Q: Which surface does this nanobody cover on its target, a HicB-like antitoxin domain protein from Alphaproteobacteria?
The target: MKRRYPAIIDREGAVFGIHFPDFPGCVSVGSSVEEAIDNGAEALSGHIALMTADRDPLPAATPLERIERDPEIDIVLATLVEVVVPGPVKRINVTLDESLIEEIDAVAKNRSGFLANAARAALGRHRKEA
The starting nanobody: QVQLQESGGGLVQPGGSLRLSCAASGRLSGNYAMSWFRQAPGKEREFVATANWITGETFYADSVQGRFTVSRDNAKNTVYLQMNSLKPEDTAVYYCAIIRRLSPYSARFYWGQGTQVTVSS

In silico complex, binder last:
């Protein structure tokens, strides 16, 4: 599931910072706008993963038009950054070969987690083939 | 007010190693990343490495990936830059920086004074 959150890119000389109004502590840097955005997107993904692991709800995105400018900060760009977020989970029942279930249980701490990761990997290969 | 103090710079031969330290003083909670930048003579200050304080994630410039490692000691409010396989191109003043969120819509850089690293035969 993909969501978009506003990011603010600011400049001090030849260096760039990025931060996300909706995610306190999610900040990063770079030597260009592109590098700051790339580093920021990875930081946001990690921040969301940590919040999800702690079962913290994700904030609603602040609209870009509500971003306030600080006249003492050289804001270069306010933009949307797309991130993959964990979707809502549903309990489903599946039927699998009994020996396959035993193989999964032998290597995985969490059967559902193993299956979810396998499904994501398979979907990733499918998209690249399309 | 946050103050940053770098240390560990010096002269080293190509292929050598150095470990830089950046100690932060003042009240630091939540909303920052600690980063290393460098500036060679006649060049702009450029990104080297960063560590996010909350997640512990680290990111590196392509030119140092695999050679430099950033780490932190939470008890000492200190970030380190381990520099291995040093090259003459790594010669620069190395700056520690914090980017810290002041409000939902603003952030600011705070800089140390820098430490000189010279890689030369």
């Amino acid at each position: 599931m993909k969501r978009r959150y506003p990011a603010i890119i600011d400049r001090e000389g030849a260096v760039f910072g990025i931060h996300f109004p909706d995610f306190p502590g999610c900040v990063s840097v770079g030597s260009s706008v592109e590098e700051a955005i790339d580093n920021g997107a990875e930081a946001l993904s990690g921040h969301i993963a940590l919040m999800t692991a702690d079962r913290d709800p994700l904030p609603a995105a602040t609209p870009l038009e509500r971003i306030e400018r600080d006249p003492e900060i050289d804001i270069v760009l306010a933009t949307l950054v797309e991130v993959v977020v964990p979707g809502p989970v549903k309990r489903i029942n599946v039927t699998l070969d009994e020996s396959l279930i035993e193989e999964i249980d032998a290597v995985a701490k969490n059967r559902s987690g193993f299956l979810a990761n396998a499904a994501r990997a398979a979907l990733g290969r499918h998209r690249k083939e399309a | 007010q946050v103050q940053l103090q770098e240390s560990g710079g010096g002269l080293v031969q190509p292929g050598g190693s150095l470990r830089l330290s950046c100690a932060a003083s003042g009240r630091l909670s939540g909303n920052y990343a600690m980063s290393w930048f460098r500036q060679a003579p006649g060049k702009e200050r450029e990104f080297v490495a960063t560590a996010n304080w909350i997640t512990g994630e680290t990111f590196y410039a392509d030119s140092v990936q695999g050679r430099f490692t950033v780490s932190r000691d939470n008890a000492k409010n200190t970030v380190y830059l381990q520099m291995n396989s040093l090259k003459p191109e790594d010669t620069a003043v190395y700056y520690c920086a914090i980017i810290r969120r002041l409000s939902p819509y603003s952030a600011r850089f705070y800089w140390g004074q820098g430490t000189q690293v010279t890689v030369s035969s």

A: It covers the target's strands around V15 to H19 and V27 to V29, the loop from P21 to G25, a helix bearing E42 and H47, and the stretch from I67 to I73. Numbering is sequential along each chain, with no antibody scheme. All structures and binding effects here are computed rather than measured.

Q: The starting nanobody is the reference. How does I99R+F109L, both in CDR3, compare?

A: It scores far below. Binder I99 rests on target V29, and binder F109 spans target E12, V15, F16, G17 and V29. The variant has no reliable predicted placement, so neither change can be singled out.

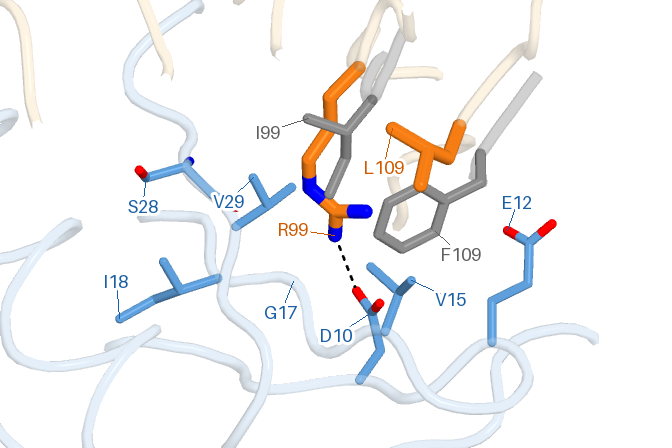
I99R+F109L near target V15, G17 and V29, with old side chains gray, new ones orange and target residues blue. Dashes in these pictures mark polar contacts in a single prediction; a bond that most other predictions lack is treated as absent in the text.

Q: What about N31Y+I99L?

A: This pair scores above the start and becomes the reference. In CDR1, Y31 lies against target P24 and G25, as asparagine does. L99 keeps target V29 and adds G17. Either change might improve the packing.

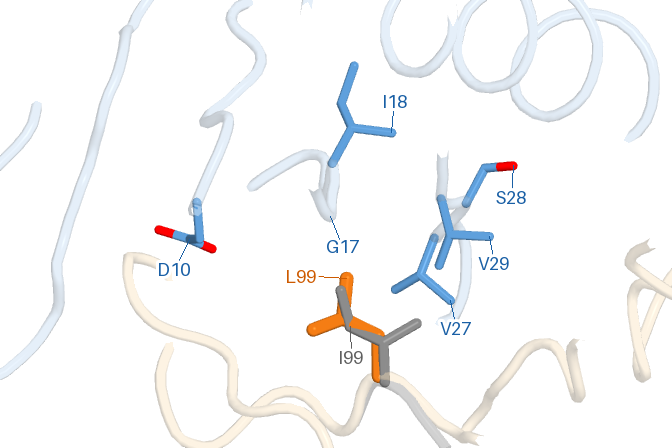
I99L beside target G17 and V29.

Q: And L99W?

A: Tryptophan scores below the reference. It adds packing on target D10 and I18, and hydrogen bonds to the I18 and S28 backbone. These extra contacts do not explain the drop.

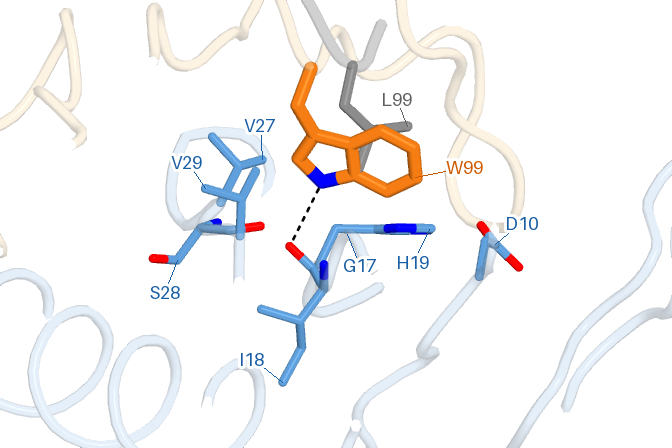
L99W with target D10, I18 and S28.

Q: What does L99V+F109V do?

A: It lands far below, with no dependable pose. Both side chains shrink where they meet target G17 and V29, which may leave that patch poorly covered.

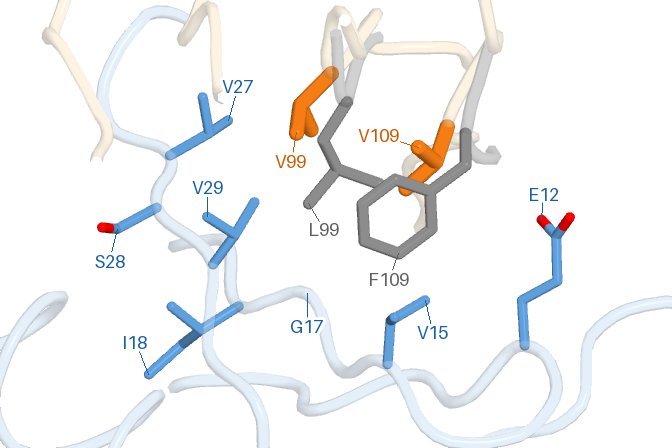
L99V+F109V laid onto the earlier design's pose, near target V15, G17 and V29.

Q: How does F59T+Y105L fare?

A: The pair scores below the reference. In CDR2, F59 lies on target E42 and A43, whereas threonine only hydrogen-bonds to E42, and binder E57 ends up near that like charge. In CDR3, L105 keeps tyrosine's partners, target I8, P21, I67 and E68. Lost helix packing is a plausible cause, though this step cannot separate the changes.

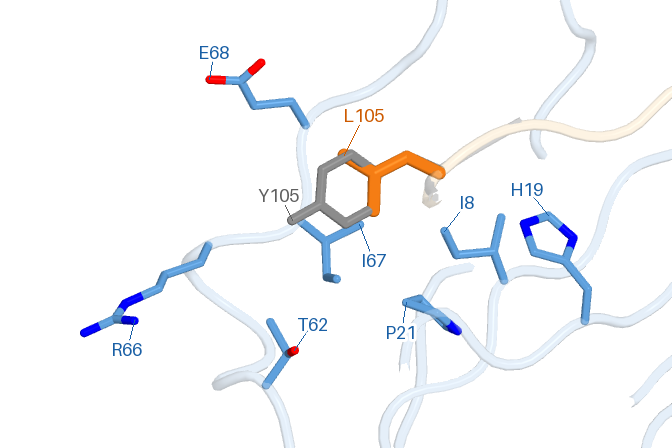
Y105L among target I8, P21, I67 and E68.

Q: What happens with R101W, in CDR3?

A: It scores about level, so the reference stays. Arginine packs on target H19, P21 and P24 and hydrogen-bonds to the backbone of F20, P21 and F23. Tryptophan covers more surface, reaching G25 and V27, but keeps only the F20 bond. The gains and losses may cancel.

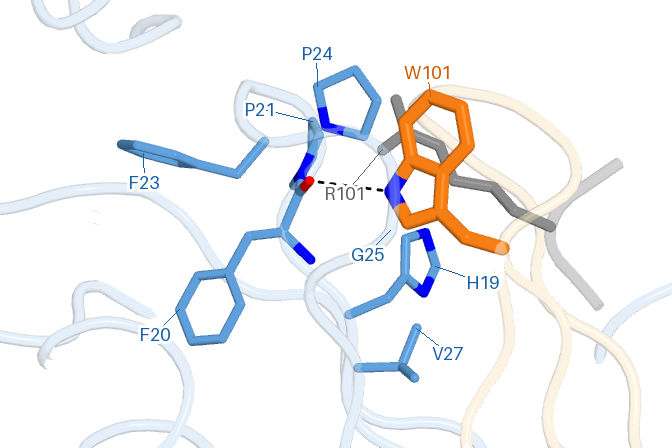
R101W by target H19, F20, P21 and P24.

Q: And R101Q?

A: Glutamine scores above arginine and is carried forward. It stays against target H19 and trades arginine's backbone bonds for one to G25. Binder N52 gains a bond to the target's V27 backbone, and binder P104 settles on target P21. The smaller, neutral side chain may let its neighbours seat better.

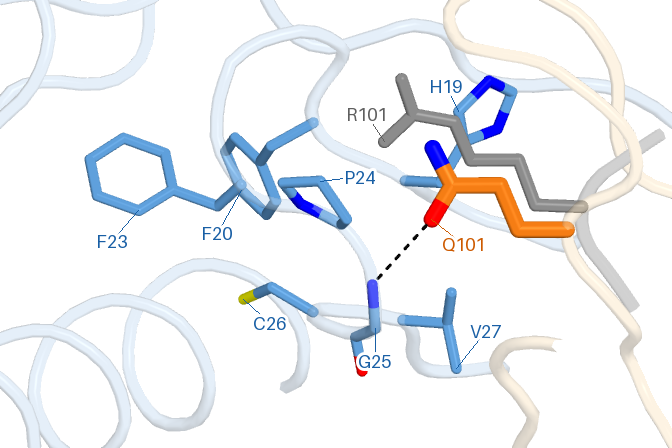
R101Q near target H19 and G25.

Q: Where does S106G+F109A, both in CDR3, come out?

A: Far below the reference, without a trustworthy pose. Glycine removes the hydroxyl that bonds to target D70, and alanine removes the ring over V15 and V29. Either loss could matter.

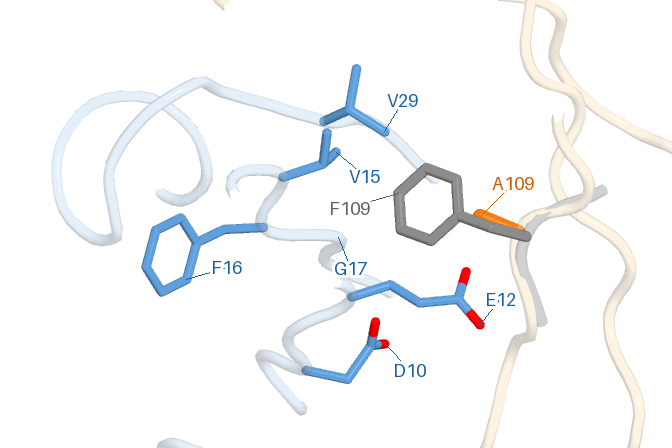
F109A facing target V15, G17 and V29.

Q: What does L99Y give?

A: A design that scores above the reference and replaces it. Tyrosine retains target G17 and V29, adds packing on D10, I18 and V27, and hydrogen-bonds to D10, H19 and the I18 backbone. Since tryptophan does poorly here, the benefit probably comes from this ring's fit and its hydroxyl, beyond mere bulk.

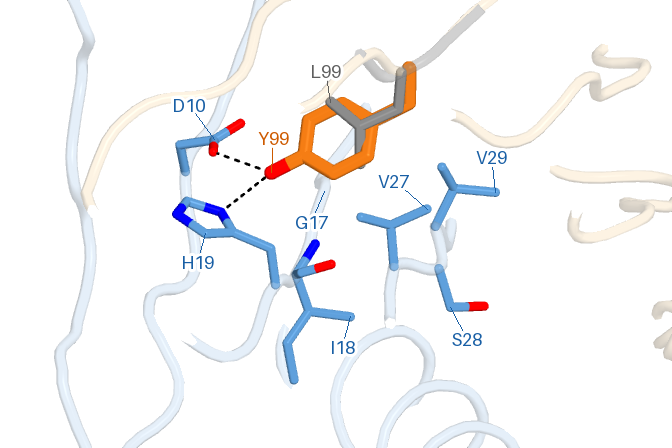
L99Y with target D10, I18 and H19.

Q: What if Y99I restores the original residue?

A: That scores below tyrosine. Isoleucine touches only target V27 and V29 and has no polar side-chain group, which supports a role for tyrosine's reach and hydrogen bonds.

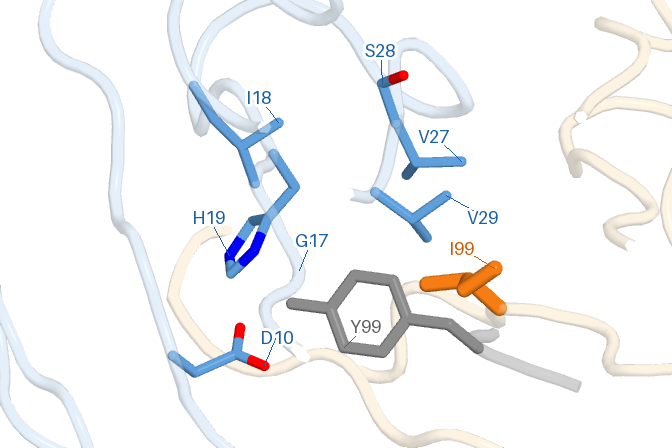
Y99I near target D10, V27 and V29.

Q: How does F109V do alone?

A: Valine scores below the reference. It keeps target E12 and V15 but loses F16, G17 and V29, and binder E44, R45 and A107 lose contacts too. The phenyl ring seems to seat the surrounding interface as well as covering its own patch.

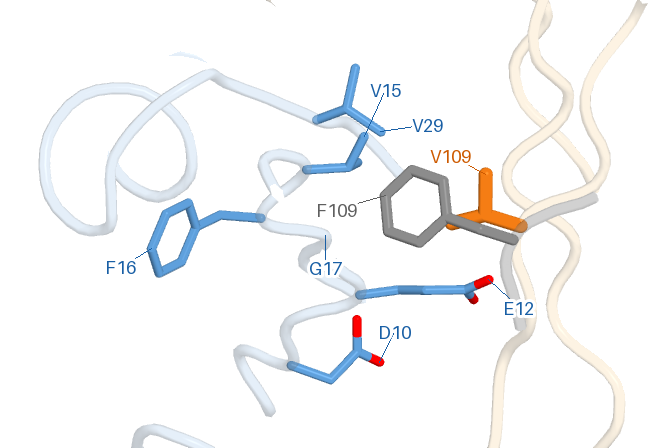
F109V by target E12, V15 and V29.

Q: What about N52F, in CDR2?

A: The variant scores below the reference. Asparagine hydrogen-bonds to the target backbone at G25 and V27. Phenylalanine packs on S28 and A43 instead, and binder T50 loses target V29. That exposed backbone appears to prefer a polar partner.

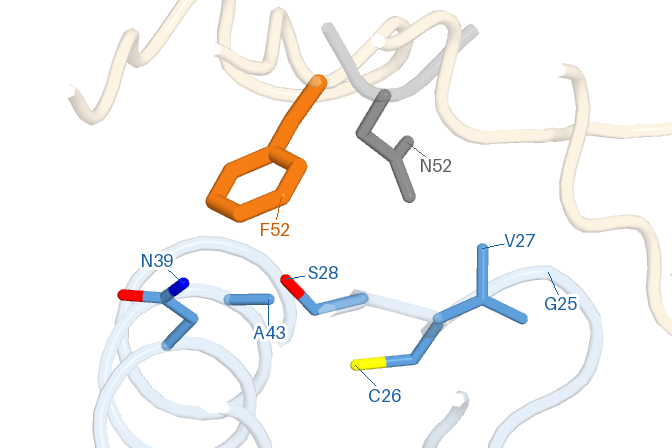
N52F near target G25, V27, S28 and A43.

Q: And Y105H+A107D, in CDR3?

A: Together they score far below. H105 leaves tyrosine's site around target I8, P21 and I67 and only grazes E72. D107 loses alanine's contact with target H19, and the backbone bonds from binder P104 and S106 to H19 vanish. An acid may be unwelcome near target D10 and D70, but the two effects are entangled.

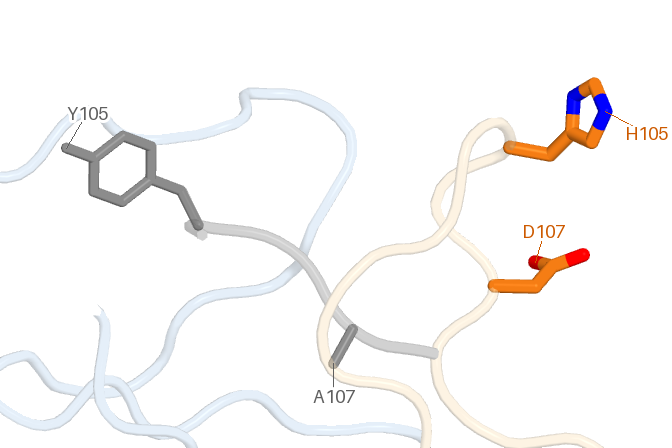
Y105H+A107D, with the old binder laid onto the new pose and no target residue drawn.

Q: How does Y31H+P104K compare?

A: It scores roughly even, and neither change is kept. H31 still meets target P24 and G25. In CDR3, K104 preserves proline's backbone bond to target H19 and its packing on P21. It adds a bond to target T62 while binder Y99 loses its bond to H19, perhaps an even trade.

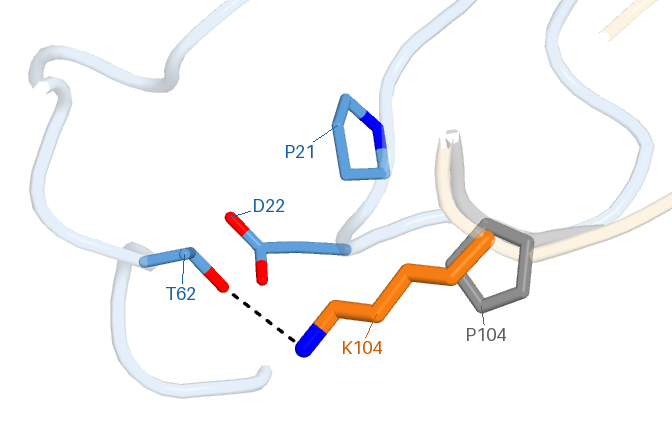
P104K beside target P21, D22 and T62.

Q: What does Y99N do?

A: Asparagine scores far below tyrosine. It still hydrogen-bonds to target D10, but the other bonds and all the packing disappear, and binder T50 loses target V29. A polar group apparently needs a larger, well-fitting body behind it here.

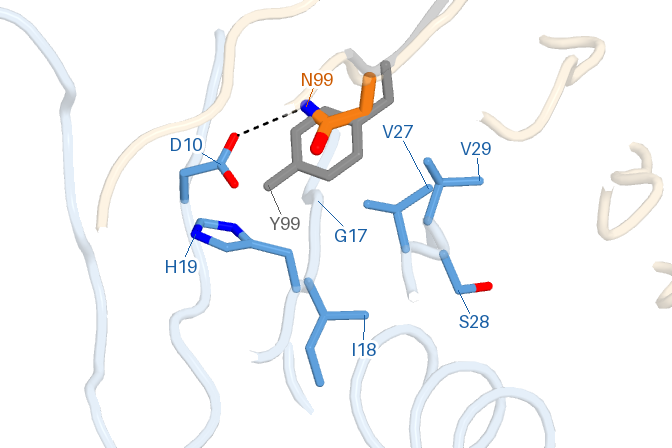
Y99N near target D10, H19 and V29.

Q: And P104I+F109R?

A: This combination falls far below the reference. R109 forms a salt bridge with target D10 and touches E12, but gives up V15, F16, G17 and V29. I104 only brushes target H19 and P21, and binder S106 and A107 lose H19. The charge pair seems a poor exchange for the packing, though either change could be responsible.

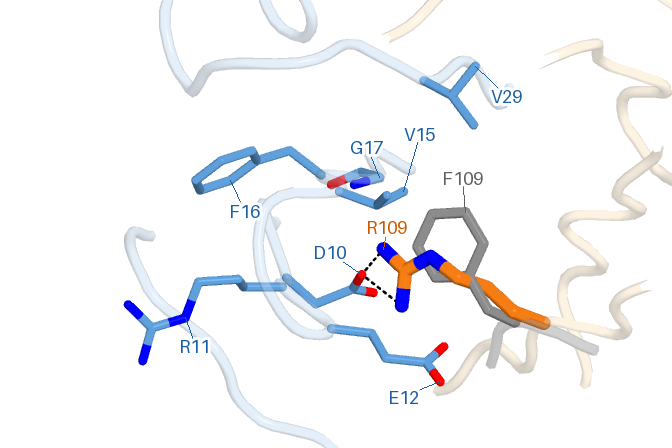
F109R with target D10, E12 and V15.

Q: How does Y99I+R100L turn out?

A: It scores below the reference, as Y99I does alone. I99 again reaches only target V27 and V29. Position 100, also in CDR3, makes no lasting target contact as arginine or leucine, so the loss of tyrosine probably accounts for the result.

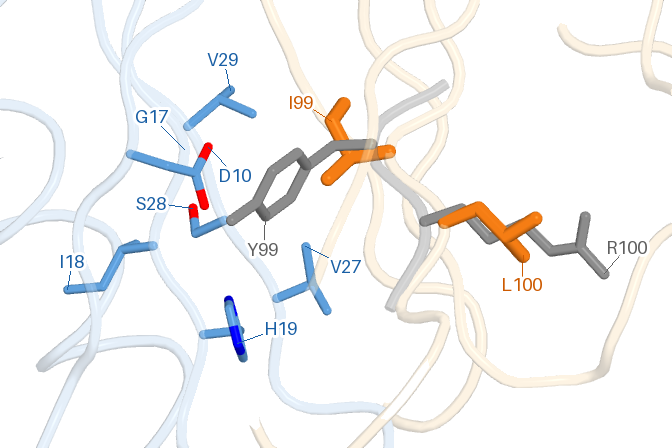
Y99I+R100L near target H19, V27 and V29.

Q: Which design is best overall?

A: The one carrying N31Y+I99Y+R101Q, which scores far above the start and has a confidently predicted interface.
Its sequence: QVQLQESGGGLVQPGGSLRLSCAASGRLSGYYAMSWFRQAPGKEREFVATANWITGETFYADSVQGRFTVSRDNAKNTVYLQMNSLKPEDTAVYYCAIYRQLSPYSARFYWGQGTQVTVSS

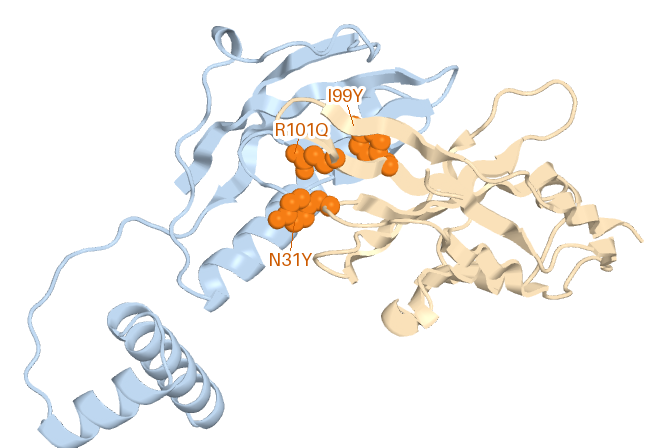
The final complex, with the target pale blue, the binder pale orange and side chains that differ from the start as orange spheres.

Q: What does this target want from a binder?

A: The predictions favor two aromatic side chains from CDR3 on the target's strands. Tyrosine at binder 99 combines packing on target G17, V27 and V29 with bonds to D10 and H19, while phenylalanine at 109 covers V15 through G17 and V29. Binder F37, F47 and W111 adjoin this patch, but are untested.

Along the target backbone at G25 and V27, the predictions favor neutral amides, N52 and Q101. They also support keeping binder F59 on the helix and the stretch from Y105 to A107 against target P21, H19 and D70, although that evidence comes from paired changes. Binder 31 and 104 look more tolerant.

The changes to avoid are shrinking 99 or 109, tryptophan at 99, phenylalanine at 52 and, less certainly, charges at 107 or 109. Extra contacts alone do not ensure better predicted binding.